# Refining a nanobody against a Streptomyces DUF732 protein

The target, a DUF732 domain-containing protein from Streptomyces: MNHTRTAIVIAAAGLLLAGCSSSTPPKVDGRPATAVNPSTSSPDQASDTARKSAAEDAVYVLQARKGDPGDFTNTDPSIITSQGHDICKMLDAGQTVENVVARTQQDFNDKATGALIGAAPALCPQHQAKIDAWTAALN

The starting binder, a 116-residue nanobody: QLQLVESGGGLVQAGGSMRLSCAASGSVEFYRMGWHRQAPGKQRELVAAILARSIKYDDSVKGRFTISRDNTKNTVYLQMNSLKVEDTAVYYCARRDSLYNPGDYWGQGTQVTVSS

Here is the predicted structure of the unmutated complex.
Amino acid sequence: MNHTRTAIVIAAAGLLLAGCSSSTPPKVDGRPATAVNPSTSSPDQASDTARKSAAEDAVYVLQARKGDPGDFTNTDPSIITSQGHDICKMLDAGQTVENVVARTQQDFNDKATGALIGAAPALCPQHQAKIDAWTAALN
Amino acid sequence: QLQLVESGGGLVQAGGSMRLSCAASGSVEFYRMGWHRQAPGKQRELVAAILARSIKYDDSVKGRFTISRDNTKNTVYLQMNSLKVEDTAVYYCARRDSLYNPGDYWGQGTQVTVSS
């Protein structure tokens, strides 16, 4: 008859094949995971990159909140930075600012869209000129 | 695999109200949740979206429809008031996980029919 157990099995098996990674999340040496501080969460030479990225994320969040405080002041920063990183990925892939705006407007109202895109140079300064040109065309 | 199940559709007279629900098998909090509709012979169109505290409505429903969510129940709602015959459509719940990779998860849809 119906095999209720069949519906359960599917997702776990596929991951085990890829999950040979014993990556560092377990605290093998007995030291607990460090509390987050804004400068680092890594013990190796990547800590300067992580500290720089955290600073860029913090600036992005502040700028997005300035642009639309009603939508973003009480929003989890990780939600805000996720949007900013995706916006930068679209620009890096060669999309026009207008196309990125249209895509973002599918998910956000106009004020939120303007804030998220206007703040993007905090994460992707190579696109500053494109974003400034877009901003100037609105005004 | 994420499942979205709409419920609450049916037949209602013009001027009436109806509430749709979308039960998700995963989080509705950190992702864009949306209601879309497709009327006979028309393309599927956005009705409402919610992500973070930002809410967006199509102009044709603004002031009449309200999207909301309950993050603890992984459920999204569409309250539809002052229904009109032109609101007749199949209503779909969707989750979009990323601006960059826009693949959506869709429910099967629930029919809303507004009679005059």

Numbering runs sequentially along each chain and follows no antibody scheme.

The site is mostly helical. The binder's CDR3 lies against target residues Q83, D86, I87, K89 and M90 and the stretch from R103 to D107. CDR2 covers the target's D71, T75, F108 and N109, while CDR1 reaches its I79 and D107. All structures and effects on binding here are computed rather than measured. Each variant is built on and compared with the template, the best design so far.

## Variant 1

With M33→V/R53→G/S54→N, predicted affinity falls steeply. Binder M33 has no steady target contact, but in CDR2, R53 rests on target D71 and N74, and S54 hydrogen-bonds to target N109. The variant cannot be placed reliably on the target, so disruption of CDR2 is only a plausible explanation.

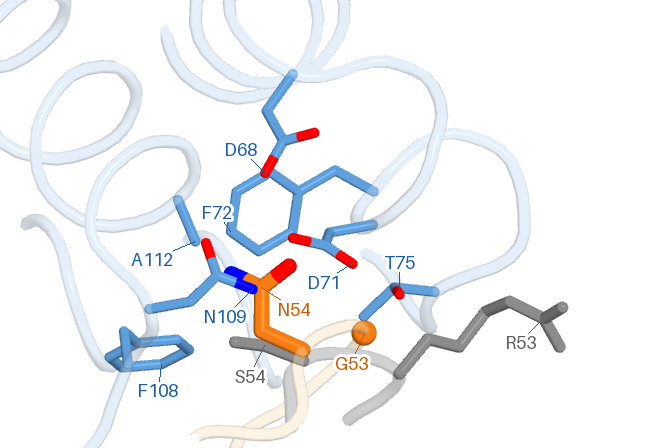
S54→N/R53→G overlaid on the template's pose, with old side chains gray, new ones orange, and target residues including D71, F108 and N109 blue. Only one of the repeated predictions is pictured each time, with dashes for its possible hydrogen bonds; the text counts only contacts that most of the models share.

## Variant 2

R32→K/L99→T is predicted to be severely damaging. In CDR1, R32 forms a salt bridge with target D107. In CDR3, L99 nestles among the target's Q83, D86, I87, M90, T104 and D107. Lysine keeps the charge, whereas threonine is shorter and more polar than leucine. Poorer packing is a reasonable guess, but no dependable pose emerges and either mutation could be responsible.

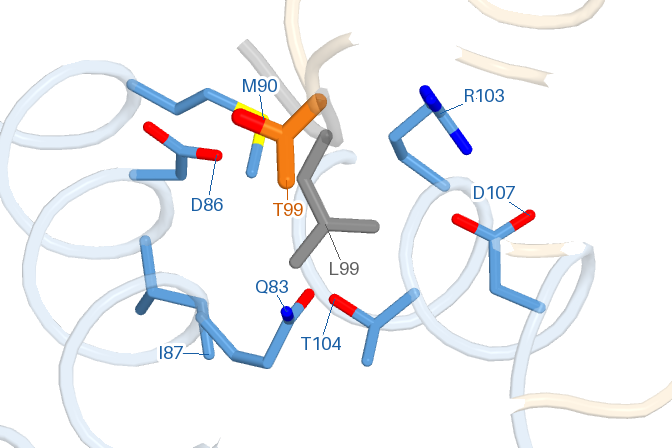
L99→T overlaid on the template's pose, among target I87, M90 and T104.

## Variant 3

S54→G/P102→K is predicted to destabilize the complex greatly. Binder S54 touches target D71 and F108 while bonding to N109, and glycine lacks its hydroxyl. In CDR3, P102 only grazes target R103, though lysine could bring a repelling charge there. Both ideas remain inferences, since the variant's placement is uncertain.

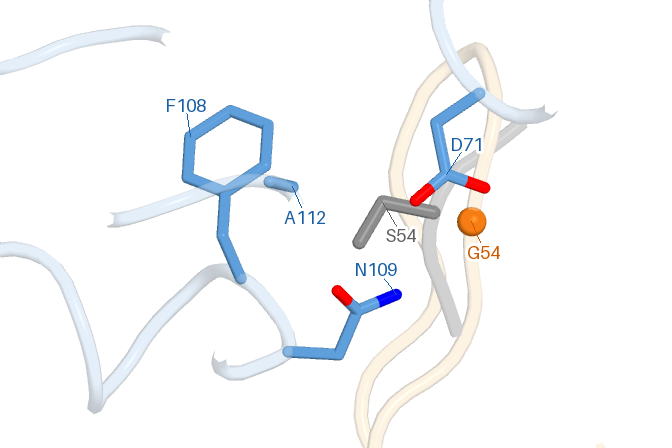
S54→G overlaid on the template's pose, beside target D71, F108 and N109.

## Variant 4

For R53→G/S54→N, predicted affinity decreases sharply, with no reliable pose. This repeats variant 1 with binder M33 intact, so the CDR2 pair is enough to cause a large loss. Asparagine can form hydrogen bonds, but may be too large for serine's place beside target F108 and N109.

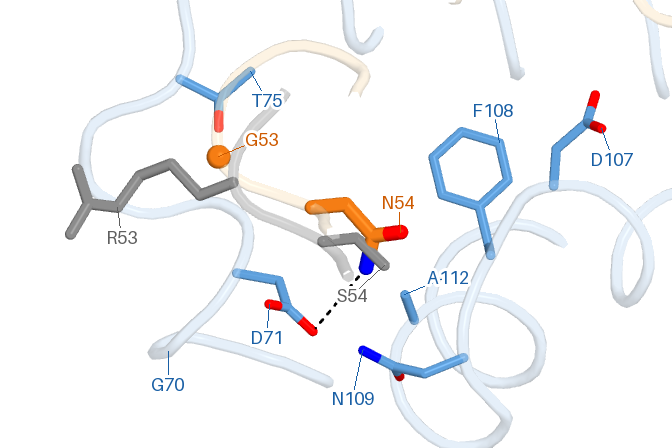
S54→N/R53→G near target D71, T75, F108 and N109.

## Variant 5

A49→S/L99→E is predicted to be highly damaging. A49, in CDR2, only brushes target Q106 and D107, while binder L99 is extensively packed. Glutamate would put a negative charge near the target's nonpolar I87 and M90 and acidic D86 and D107. That seems the likelier problem, although the new contacts cannot be established.

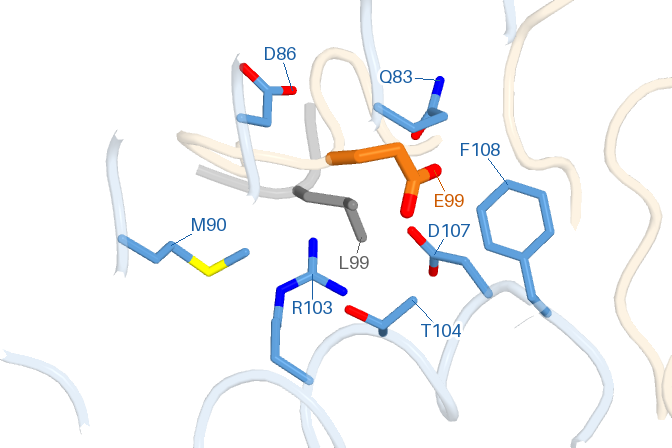
L99→E overlaid on the template's pose, near target D86, M90 and D107.

## Variant 6

With V28→I/Y100→L, predicted affinity rises sharply. Position 28 in CDR1 makes no lasting target contact before or after. In CDR3, L100 lies against target D86, K89 and M90 as tyrosine did, and elsewhere binder A52 gains contact with target I79. A compact aliphatic side chain may suit this surface, but the similar contacts do not explain so large a gain, and neither mutation is tested alone. This variant becomes the template.

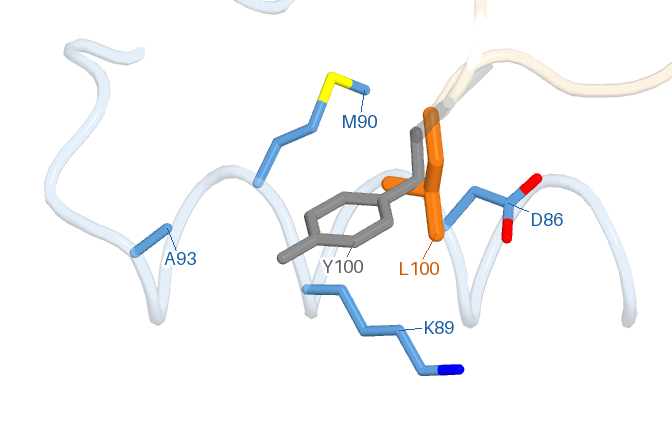
Y100→L against target D86, K89, M90 and A93.

## Variant 7

R32→M/R53→M is predicted to destabilize the complex severely, leaving no trustworthy pose. Methionine is long and flexible but uncharged, so it cannot reproduce the salt bridge from binder R32 to target D107. Binder R53's hydrogen bond to the backbone of target N74, present in this template, is probably lost too.

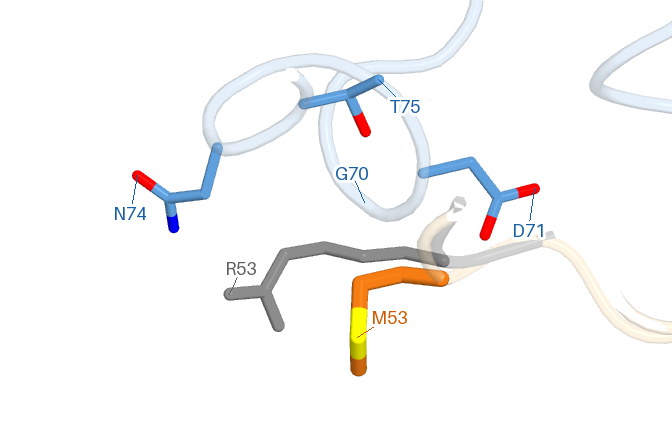
R53→M overlaid on the template's pose, near target D71, N74 and T75.

## Variant 8

F30→K/R53→G is predicted to stabilize the complex. In CDR1, K30 keeps phenylalanine's contact with target I79 but not with D76. Binder G53 trades arginine's contacts for a backbone-to-backbone hydrogen bond with target D71. Binder A52 and S54 lose their packing against target I79 and D71, respectively.

Glycine's flexibility may permit the new bond, though K30 could also contribute. Since R53→G is acceptable here, S54→N becomes the stronger suspect in variants 1 and 4. Both K30 and G53 join the template.

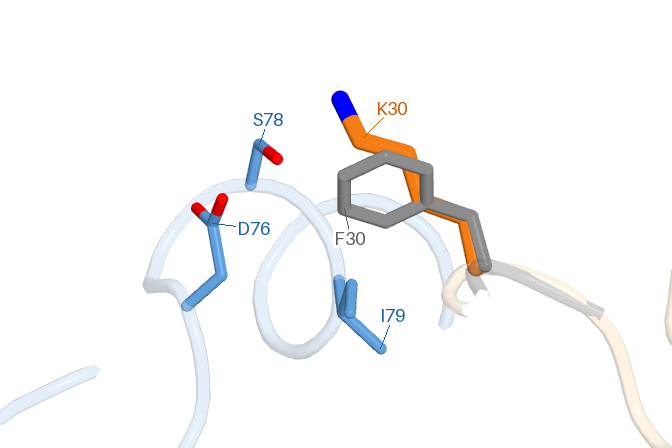
F30→K beside target D76, S78 and I79.

## Variant 9

After K56→D/L99→F, predicted affinity falls a long way. K56, in CDR2, lies along target Q105 and F108 and hydrogen-bonds to the Q105 backbone. Aspartate reverses its charge and shortens its reach, while a rigid ring may fit poorly where binder L99 sat. No reliable pose is available to distinguish these possibilities.

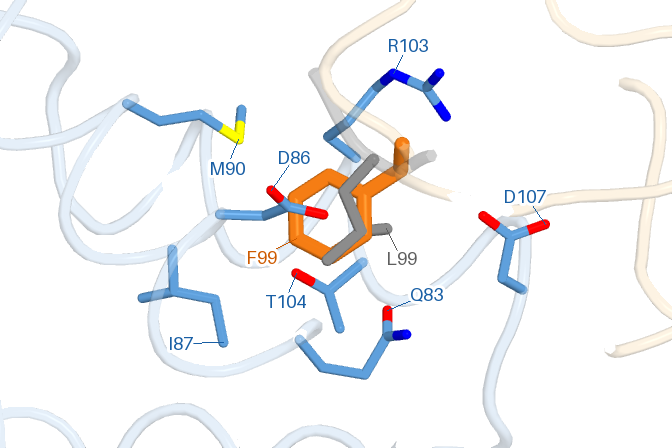
L99→F among target I87, M90, T104 and D107.

## Variant 10

G53→N/L99→T is predicted to be very damaging. Binder T99 keeps the backbone hydrogen bonds to target D86 and R103 and adds a bond to Q83, but loses leucine's packing with I87, M90, T104 and D107. Binder N53 touches target D71 without glycine's backbone bond, and binder S54 and I55 lose their bonds to target N109. The new contacts apparently cannot repay losses in both loops.

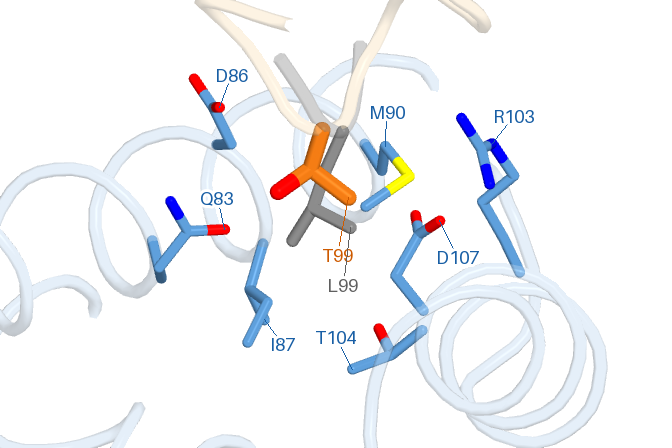
L99→T with target Q83, D86, I87 and R103.

## Variant 11

With G53→S/S54→T/L100→W, predicted affinity decreases. Binder S53 loses the backbone bond to target D71, and T54 touches target D71 and F108 without bonding to N109. Binder W100 retains leucine's partners and also reaches target A93. The lost CDR2 hydrogen bonds may outweigh the added packing.

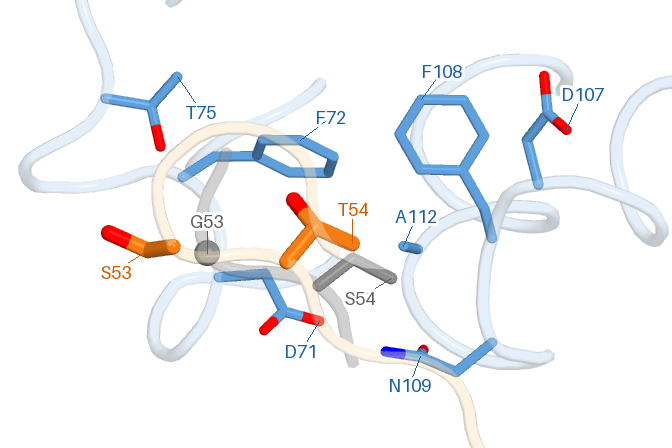
S54→T/G53→S near target D71, T75, F108 and N109.

## Variant 12

L51→F/S54→G is predicted to destabilize the complex strongly. In CDR2, F51 extends beyond leucine's partner, target F108, to D71, F72 and A112. Binder G54 bonds through its backbone to target D71, and serine's bonds to N109 disappear. The pose shifts, and binder G53 loses its own bond to target D71. More contact at one position can thus accompany a poorer predicted fit overall.

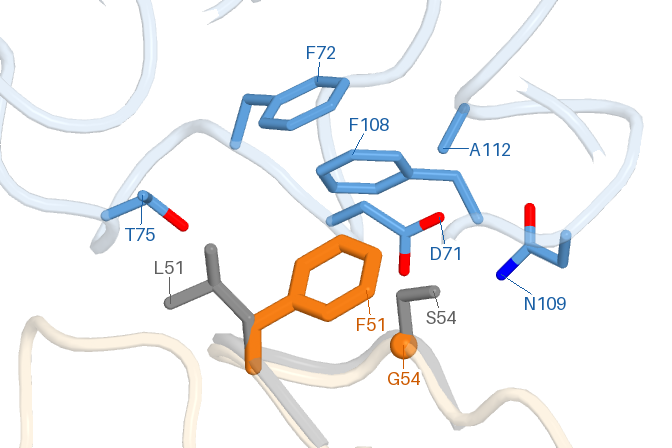
L51→F/S54→G near target D71, F72 and F108, with the old binder overlaid on the new pose.

## Variant 13

S98→D/L99→W makes predicted affinity fall drastically. In CDR3, S98 lightly touches target D86 and R103, so aspartate could be repelled by the former. Tryptophan may overfill the space that binder L99 occupies. The variant has no convincing pose in which to check either idea.

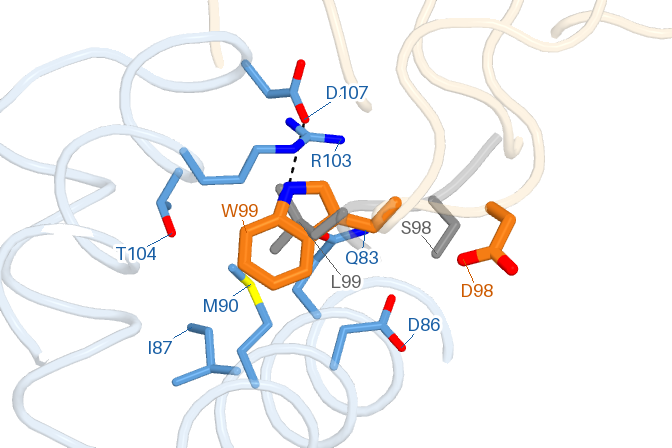
L99→W/S98→D among target D86, I87, M90 and R103.

## Variant 14

R96→Y/S98→Q is predicted to be deeply damaging, and the binder's placement becomes uncertain. In CDR3, R96 sits near the like-charged target R103 but forms a salt bridge with D107. Tyrosine would remove both the repulsion and the bridge, which may matter more. The larger glutamine at binder position 98 could also interfere.

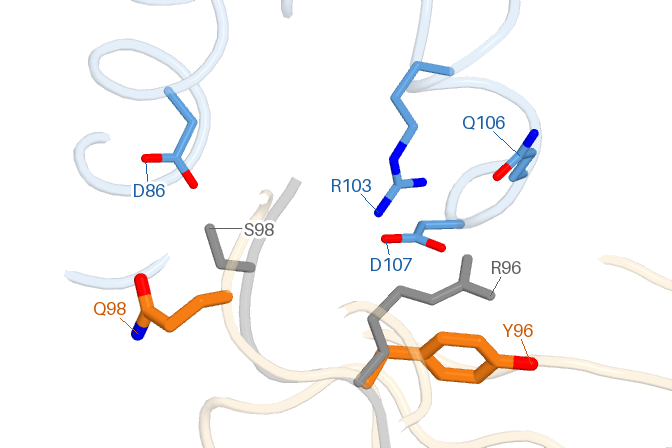
R96→Y/S98→Q overlaid on the template's pose, near target D86, R103, Q106 and D107.

## Variant 15

For I55→Y/L99→I/P102→W, predicted affinity decreases greatly. I55, in CDR2, bonds through its backbone to target N109, and binder P102 has no steady contact in this template. Isoleucine branches closer to the backbone than leucine and may fit position 99 poorly. Without a dependable pose, the two new aromatic residues are also possible causes.

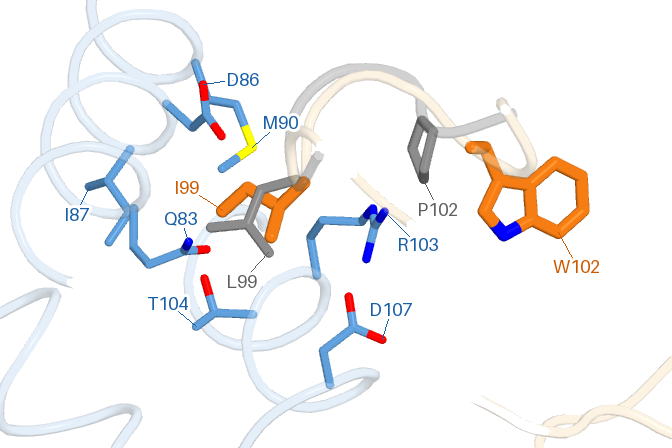
L99→I/P102→W near target I87, M90, R103 and D107.

## Variant 16

I55→T/N101→D/D104→L is predicted to be advantageous. Binder T55 preserves the backbone bond to target N109. In CDR3, position 101 goes from no steady contact to brushing target R103, while position 104 still has none. Binder R96 and L99 gain packing against target D107 and R103, respectively. Attraction between the new aspartate and target R103 may help, but no single mutation can be credited. All three enter the template.

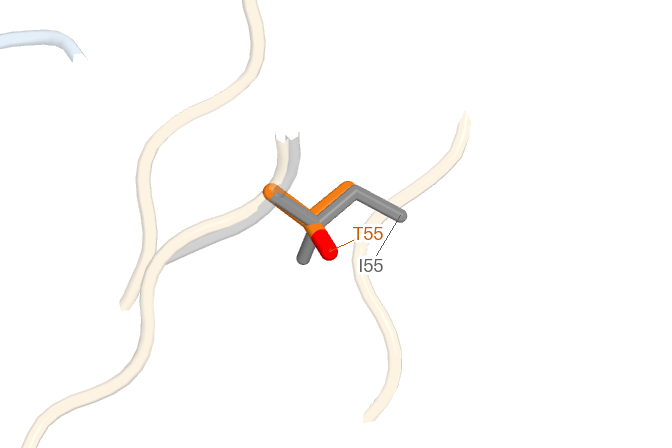
I55→T, with no target residue close enough to be drawn.

## Variant 17

With A52→V/L100→D, predicted affinity falls. In CDR2, V52 keeps contact with target T75 and adds I79. Binder D100 gains a salt bridge to target K89 but lies close to the negatively charged D86. Binder S54 also loses its bond to the target N109 backbone, and L99 its contact with target Q83. Repulsion and these losses may outweigh the new bridge.

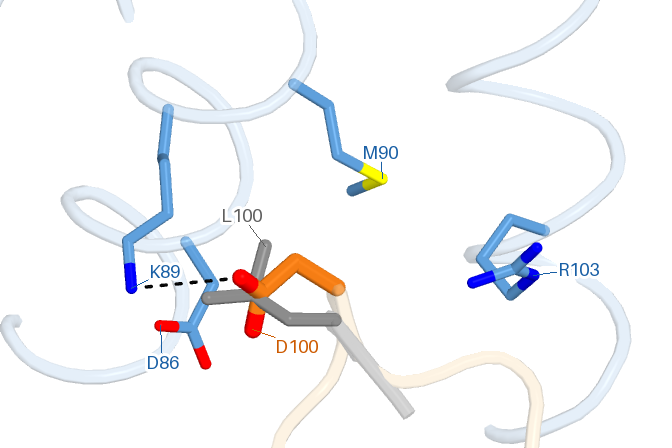
L100→D beside target D86, K89, M90 and R103.

## The final design

The best design overall is variant 16: QLQLVESGGGLVQAGGSMRLSCAASGSIEKYRMGWHRQAPGKQRELVAAILAGSTKYDDSVKGRFTISRDNTKNTVYLQMNSLKVEDTAVYYCARRDSLLDPGLYWGQGTQVTVSS

It carries V28→I/F30→K/R53→G/I55→T/Y100→L/N101→D/D104→L, and its predicted affinity is far higher than that of the starting nanobody.

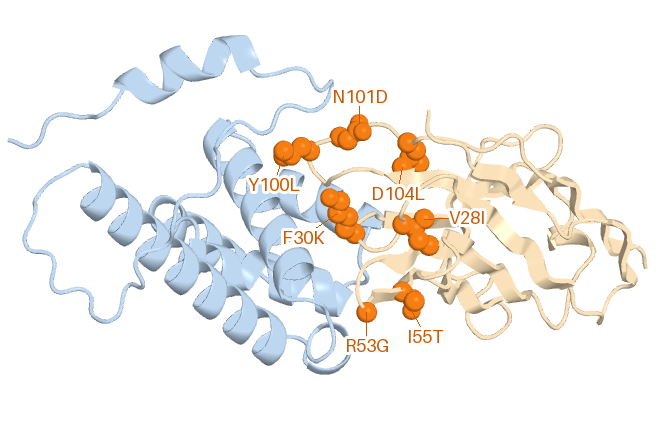
The final complex, with the target pale blue, the binder pale orange, and side chains that differ from the start as orange spheres.

## What this target wants from a binder

In CDR3, the predictions favor leucine at position 99, seated against target I87, M90 and their polar neighbors. Every variant replacing it fares far worse, although each also carries other mutations. At position 100, designs with leucine are favored over those with tyrosine, tryptophan or aspartate.

In CDR2, they favor glycine at 53 for the backbone bond to target D71 and serine at 54 for the bonds to target N109, with binder L51 and K56 against target F108. They also favor keeping binder R32 and R96, both paired with target D107.

The changes to avoid, on this computed evidence, are removing those positive charges, altering the shape or polarity of L99, and adding bulk at the expense of CDR2's hydrogen bonds.